# Fitting a minibinder to biotin carboxyl carrier protein

How can a small helical protein cover exposed hydrophobic side chains while satisfying the charges and backbone groups around them? That was the problem posed by the biotin carboxyl carrier protein subunit of bacterial acetyl-CoA carboxylase. The site combined methionines, isoleucines and a proline with a border of glutamates, and the binder was an 87-residue miniprotein. All structures and binding outcomes described here were computed, and none was measured.

Target sequence: MGNSVLLSEISGSIWKINCKVGDVVESGQEVLVIESMKMEIPVVSNVKGTVISIFVNEGEMVNEDQKLIEII

Starting binder: DAALLASLPTPEKQRRYRRESGRQMIRILRPLFRIYEGPDELFERLKREIEEQVAAGDLMKFLRFLEGFNRFVRRVIREGRARKAAQ

Modelled complex:
């Protein structure tokens, strides 16, 4: 498979999205921040690739294992 | 904190809150240690400390522990970002 879907490991709210569809991201690059327990927790890409989908919006509550970003 | 205490009037509700909070704390800590290559020994010690605080049965003590945990997590993130920026 040529795509990867980043899932949230925590529940919280989307504090900030640091990329947009069409961006090339590197492995380890911060792509968004989730606020949980009053902490701003970075989420990083585990692959290099192009962002093709962003499934969430800033301010949205997310659950564990919820899809965040798709990278191909 | 006063609104939180009012919403948790029973020992059982307070215990449930501590358990769920502890679970989330470990879920926050684990990926941070992976991302920033934190020592496995330190992670396991912190996990045990969280579990001990959950079990201790004192909500106010737990909330003070959580404040310290929050400061520690912010430090891990700040230092981790600094190390990656230097690479």
């Amino acid at each position: 498979m040529g795509n990867s879907v980043l899932l949230s490991e925590i529940s919280g709210s989307i504090w900030k999205i640091n990329c947009k569809v069409g961006d090339v991201v590197e492995s380890g690059q911060e792509v968004l921040v989730i606020e949980s327990m009053k902490m701003e927790i970075p989420v990083v890409s585990n692959v290099k690739g192009t962002v093709i989908s962003i499934f969430v919006n800033e301010g949205e509550m997310v659950n564990e294992d919820q899809k965040l970003i798709e990278i191909i | 904190d006063a609104a939180l205490l009012a919403s948790l009037p029973t020992p059982e509700k307070q215990r449930r809150y501590r358990r769920e909070s502890g679970r989330q704390m470990i879920r926050i800590l684990r990926p941070l240690f992976r991302i920033y290559e934190g020592p496995d020994e330190l992670f396991e010690r912190l996990k045990r400390e969280i579990e001990e605080q959950v079990a201790a049965g004192d909500l106010m003590k737990f909330l003070r522990f959580l404040e310290g945990f929050n400061r520690f997590v912010r430090r891990v993130i700040r230092e981790g970002r600094a190390r990656k920026a230097a690479q």

The binder engaged the site through its second and fourth helices. On helix 2, Gln24 hydrogen-bonded to target Ser11 and Ser36, while Met25, Ile28, Leu32 and Ile35 lay along a strip formed by target Ile10, Met37, Ile41, Pro42 and Val44. Helix 4 gathered around the target's Met37–Lys38–Met39 segment and reached its Ile41 and Pro42. At the edges, binder arginines formed salt bridges with target Glu9, Glu30 and Glu64.

Each mutant was built from the best design so far and compared with it. Changes always refer to binder residues.

## Arg74Tyr

The predicted consequence of Arg74Tyr was much weaker binding. On helix 4, Arg74 had hydrogen-bonded to the backbone of target Lys38. Tyrosine kept that bond and added contact with target Met39, but binder Asn70 lost its bond to the backbone of target Met37. The rigid ring may have disturbed the fit around this loop.

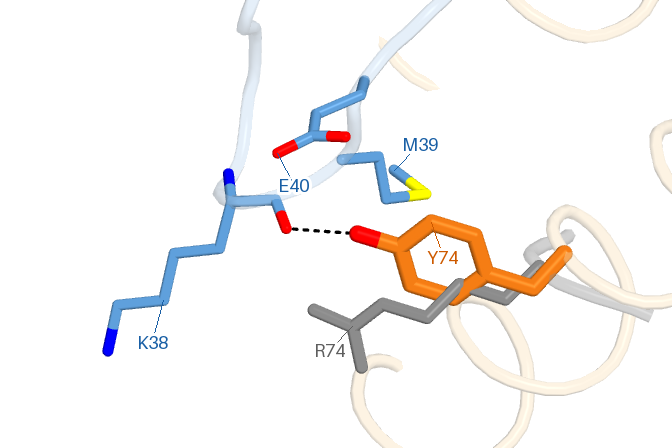
Arg74Tyr beside target Lys38, Met39 and Glu40, with the old side chain gray, the new one orange and target residues blue. Throughout, dashed lines are the polar contacts of just the one model drawn; the discussion ignores those that don't recur across predictions.

## Arg23Ser and Gln24Met

Arg23Ser and Gln24Met together were expected to weaken binding greatly, and the mutant could not be placed reliably. On helix 2, Arg23 had paired with target Glu64, and Gln24 had hydrogen-bonded to target Ser11 and Ser36. Serine has no charge and methionine has no amide, so either loss could have mattered.

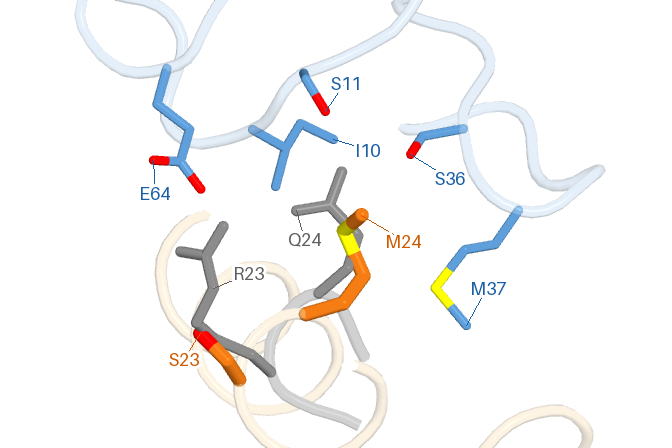
Arg23Ser and Gln24Met with target Ile10, Ser11, Ser36, Met37 and Glu64.

## Arg27Trp, Ile28Lys and Arg81His

The mutant carrying Arg27Trp, Ile28Lys and Arg81His looked like a far worse binder in the prediction, with no trustworthy docking arrangement. The arginines had formed salt bridges with target Glu64 and Glu30, and Ile28 had nestled among target Ile10, Met37 and Ile41. Burying a lysine there would probably be costly, although its effect was not isolated.

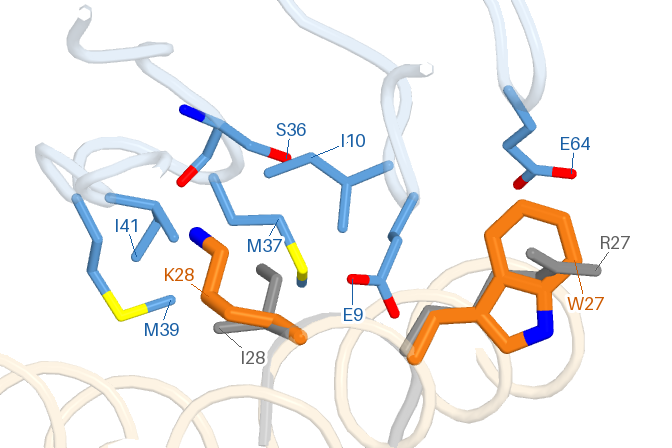
Arg27Trp and Ile28Lys, with the mutant laid onto the earlier pose, near target Glu9, Ile10, Met37, Ile41 and Glu64.

## Asn70Gln

All told, the Asn70Gln mutant was predicted to bind more strongly, and it became the best design so far. Like asparagine, glutamine hydrogen-bonded to the backbone of target Met37 and rested against target Met39. Binder Leu32 also gained contact with target Ile41. The extra methylene may have let helix 4 reach the loop from a more comfortable distance.

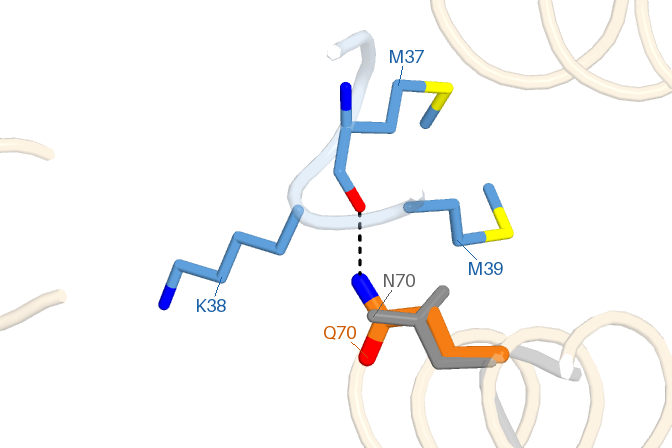
Asn70Gln beside target Met37, Lys38 and Met39.

## Val73Leu

Applied to the Gln70 design, Val73Leu strongly disfavored predicted binding. Both side chains touched target Met39 from helix 4, so the contacts did not explain the loss. Leucine may simply have been too long for the space.

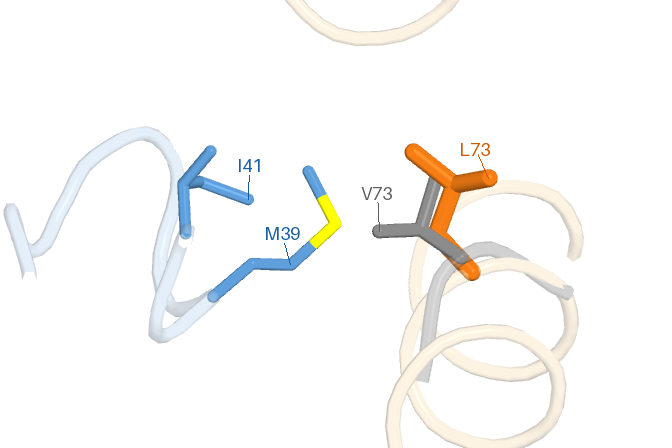
Val73Leu with target Met39 and Ile41.

## Arg34Pro and Val73Ala

The computed consequence of Arg34Pro with Val73Ala was greatly weakened binding. Proline exchanged a salt bridge to target Glu9 for contact with target Val44, and alanine scarcely reached target Met39. Binder Arg30 and Pro31 gained contacts, but Leu32 and Ile35 came away from the hydrophobic strip. Proline, which lacks a backbone NH, may have distorted helix 2, while alanine may have left a gap.

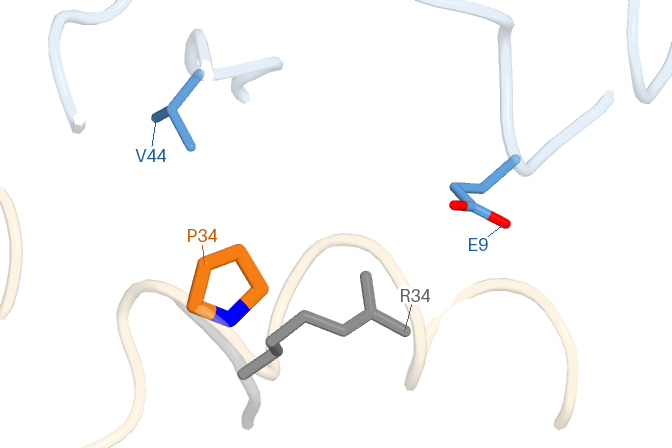
Arg34Pro with target Glu9 and Val44.

## Arg23Glu and Glu44Gln

Arg23Glu and Glu44Gln were expected to improve binding, and both were carried forward. Position 23 gave up its salt bridge to target Glu64, and binder Arg27 lost a hydrogen bond to the backbone of target Glu9. Position 44, on helix 3, had no lasting target contact before or after. The contacts did not account for the gain, although Glu23 might have steadied the arginine-rich helix 2.

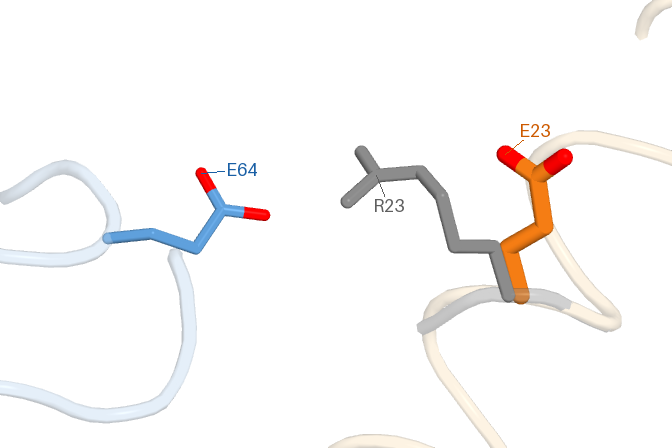
Arg23Glu near target Glu64.

## Arg34Gln and Phe69Tyr

With Arg34Gln and Phe69Tyr, the modelled binder looked far worse than the best design so far. Neutral glutamine lost the salt bridge to target Glu9, while Tyr69 stayed against target Met39 as phenylalanine had. Binder Ile28 gained contact with that methionine, and Leu32 left target Ile41. The missing charge or a poorly accommodated hydroxyl could have been responsible.

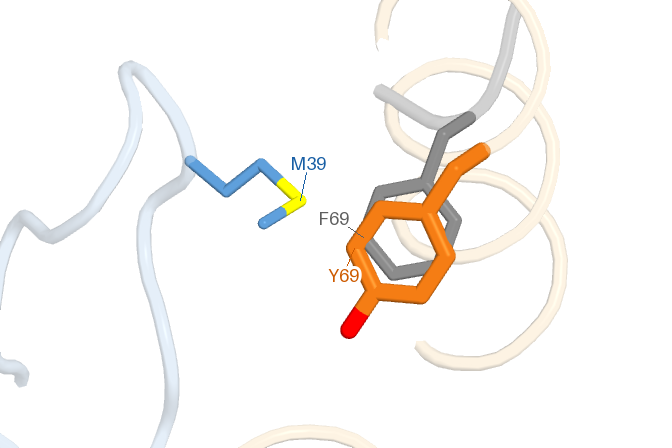
Phe69Tyr beside target Met39.

## Pro31Ala, Arg45Glu and Gln70Arg

Overall, the mutant combining Pro31Ala, Arg45Glu and Gln70Arg was predicted to bind more strongly, and it became the best design so far. Ala31 kept proline's contact with target Glu9, and position 45 remained outside the interface. Arg70 retained the bond to the backbone of target Met37 and the contact with Met39, and also lay against target Lys38 despite their like charges.

Elsewhere, binder Gln24 and Ile35 gained contact with target Ile10 and Pro42, respectively, while binder Ile28 and Leu32 eased away from target Met37 and Ile41. Arginine's longer reach or a more regular helix 2 without proline might have helped, but no change was tested alone.

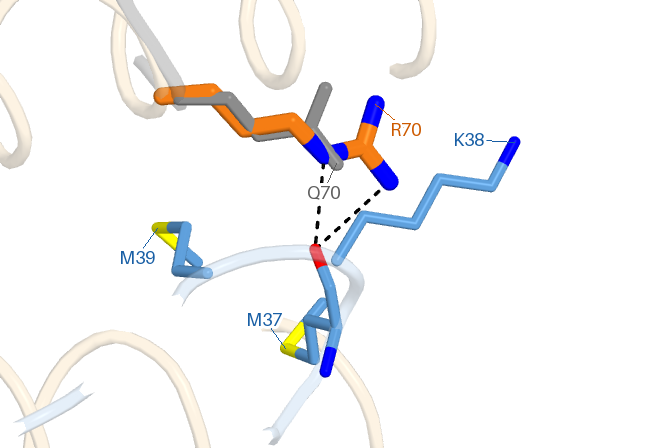
Gln70Arg with target Met37, Lys38 and Met39.

## Ser21Phe, Arg74Lys and Ile77Leu

Introducing Ser21Phe, Arg74Lys and Ile77Leu strongly disfavored binding in the model. Phe21 leaned on target Met37, which serine had only grazed, but binder Leu66 lost its contact there. Lys74 did not keep the bond to the backbone of target Lys38, and Leu77 held target Pro42 but released Ile41. Even conservative replacements apparently failed to reproduce the fit of helix 4.

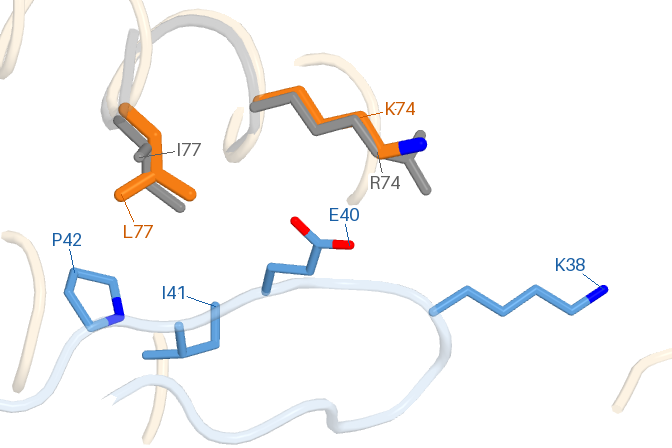
Arg74Lys and Ile77Leu with target Lys38, Glu40, Ile41 and Pro42.

## Arg34Ile, Phe69Trp and Ile77Tyr

Arg34Ile, Phe69Trp and Ile77Tyr resulted in far weaker predicted binding and an uncertain pose. Isoleucine could not replace the salt bridge to target Glu9. The other changes enlarged side chains that had fitted against target Met39, Ile41 and Pro42, and may have crowded the interface.

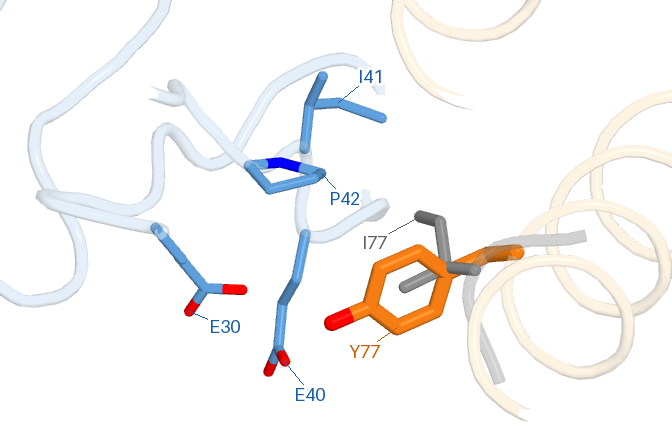
Ile77Tyr with target Glu30, Glu40, Ile41 and Pro42.

## Ser21Met, Met25Trp and Ile28Trp

Ser21Met, Met25Trp and Ile28Trp were expected to weaken binding severely, and no dependable pose emerged. Ser21 and Met25 had faced target Met37, while Ile28 had met target Ile10 and Ile41. Adding so much bulk along one face of helix 2 probably prevented a close approach.

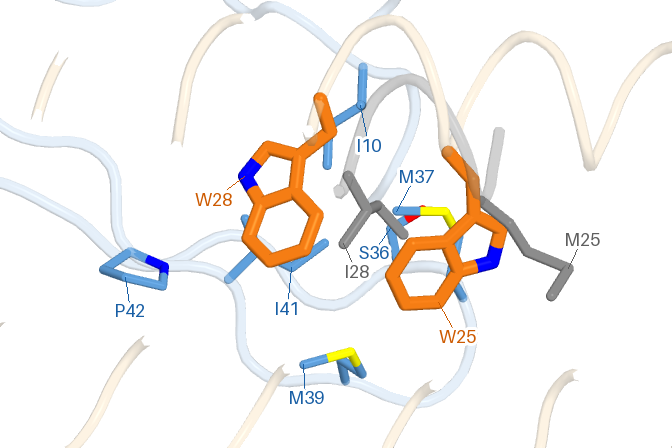
Met25Trp and Ile28Trp with target Ile10, Met37, Met39, Ile41 and Pro42.

## Gln24Trp

The Gln24Trp mutant looked like a far poorer binder in the calculation. Glutamine had hydrogen-bonded to both the side chain and backbone of target Ser11 while touching target Ile10 and Met37. Tryptophan lay against Ser11 and Met37 without those bonds, and binder Ile28 regained target Met37. Together with the earlier mutant containing Gln24Met, this suggested that the amide mattered more than added hydrophobic surface.

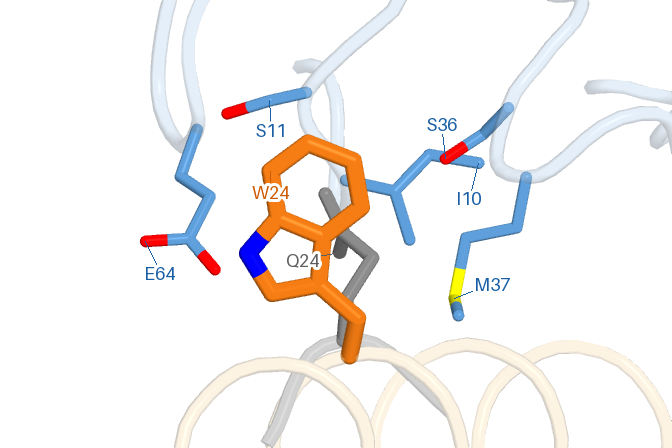
Gln24Trp with target Ile10, Ser11, Ser36, Met37 and Glu64.

## Arg81Trp

On balance, the Arg81Trp mutant was predicted to bind much more weakly. Arginine had paired with target Glu30, whereas tryptophan found no stable partner. Although binder Ile28 regained target Met37, Ile77 lost target Ile41, and Lys84 lost a hydrogen bond to the backbone of target Gly28. The salt bridge seemed to anchor this end of helix 4.

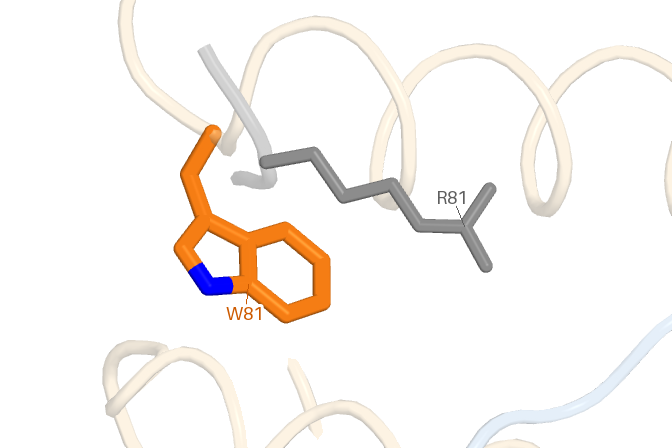
Arg81Trp, with the old binder laid onto the new pose and no target residue close enough to be drawn.

## Ile77Thr

Applied to the best design so far, Ile77Thr disfavored predicted binding. Threonine kept contact with target Pro42 but lost Ile41. It branches like isoleucine, but is shorter and polar, and presumably covered this hydrophobic patch less well.

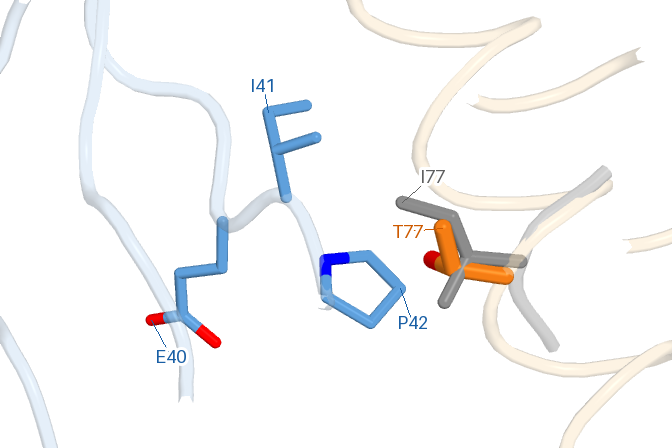
Ile77Thr with target Glu40, Ile41 and Pro42.

## Arg27Lys, Leu32Phe and Arg81Lys

The modelled consequence of Arg27Lys, Leu32Phe and Arg81Lys was much weaker binding. The lysines preserved the salt bridges to target Glu64 and Glu30. Phe32 pressed against target Ile41 and Pro42, which leucine had by then only brushed, but binder Ile77 and Ile35 lost their respective contacts with those residues. The ring may have displaced its neighbors, although the lysines could also have contributed.

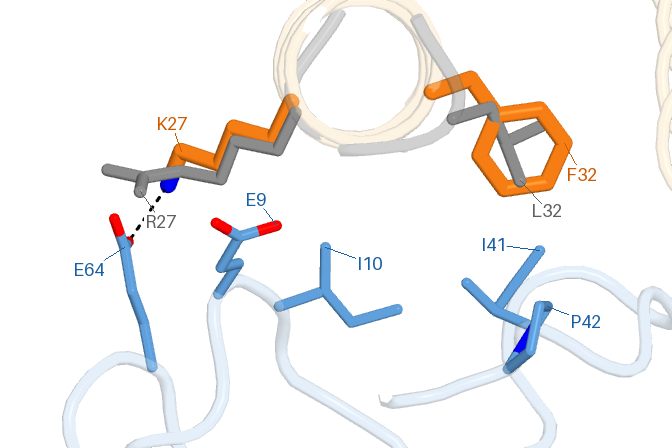
Arg27Lys and Leu32Phe with target Glu9, Ile10, Ile41, Pro42 and Glu64.

## Arg27Leu

Arg27Leu was expected to leave binding about the same, and Arg27 was retained. Leucine lost the salt bridge to target Glu64 but still rested against that residue. Nonpolar contact apparently sufficed here, perhaps because a salt bridge exposed to water contributes little.

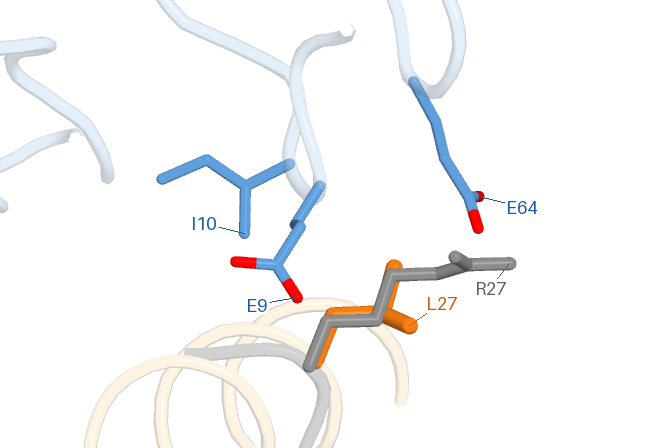
Arg27Leu with target Glu9, Ile10 and Glu64.

## Arg34Asn, Phe69Ile and Arg74Tyr

The mutant with Arg34Asn, Phe69Ile and Arg74Tyr looked like a worse binder in the prediction. Asn34 hardly reached target Glu9, and Ile69 lost target Met39. Tyr74 again bonded to the backbone of target Lys38 and touched Met39. Binder Met25 and Ile28 gained contacts with the target's methionines, while Gln24, Ile35 and Leu66 each lost hydrophobic contact. This rearrangement may have compensated only partly for the lost salt bridge and Phe69 ring.

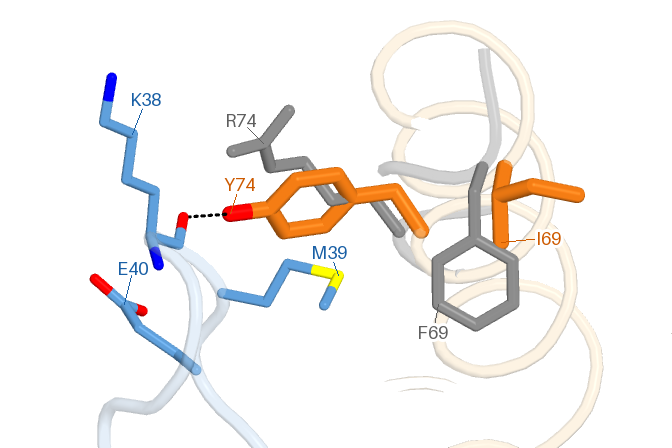
Phe69Ile and Arg74Tyr with target Lys38, Met39 and Glu40.

## Ala31Thr, Pro39Ser and Gln53Glu

Taken together, Ala31Thr, Pro39Ser and Gln53Glu made no clear difference to predicted binding and were not kept. Thr31 replaced alanine's nonpolar contact with a hydrogen bond to target Glu9, which may merely have substituted for a bond to water. Binder positions 39, in a loop, and 53, on helix 3, stayed clear of the target.

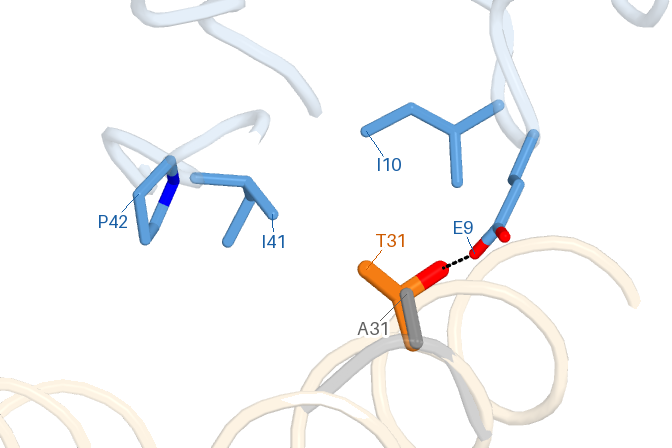
Ala31Thr with target Glu9, Ile10, Ile41 and Pro42.

## What this target asks of a binder

The best design overall carried Arg23Glu, Pro31Ala, Glu44Gln, Arg45Glu and Asn70Arg, the last reached by way of glutamine. It was predicted to bind far better than the starting design, with a confidently modelled interface.

Final binder: DAALLASLPTPEKQRRYRRESGEQMIRILRALFRIYEGPDELFQELKREIEEQVAAGDLMKFLRFLEGFRRFVRRVIREGRARKAAQ

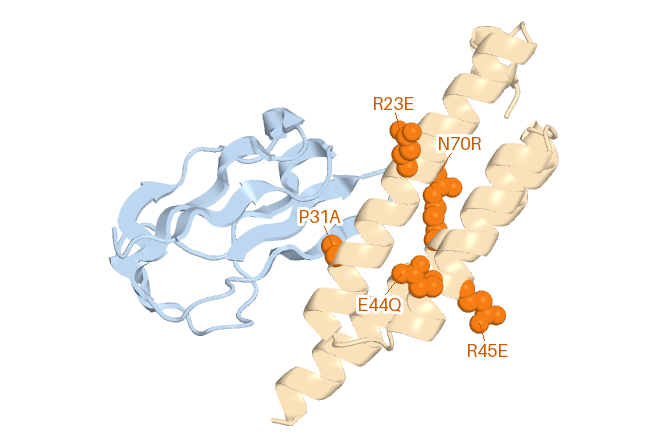
The final complex, with the target pale blue, the binder pale orange and side chains that differ from the start as orange spheres.

The predictions favored a closely fitted hydrophobic center. Binder Met25 and Leu66 covered target Met37, Phe69 and Val73 covered target Met39, and Ile28, Ile35 and Ile77 followed the strip across target Ile10, Ile41, Pro42 and Val44. Single changes supported valine at 73 and isoleucine at 77, while the evidence for the others came from contacts or combined changes.

Around that center, the predictions favored well-placed polar groups: Gln24 for target Ser11, a long hydrogen-bond donor at 70 for the backbone of target Met37, Arg74 for the backbone of target Lys38, and Arg81 for target Glu30. Arg34, paired with target Glu9, also seemed worth keeping, although it was never changed alone. The salt bridges to target Glu64 appeared dispensable, and position 31 accepted alanine or threonine.

The changes to avoid, by these predictions, were extra bulk or polarity in the hydrophobic center, and aromatic rings in place of the polar anchors at 24, 74 and 81.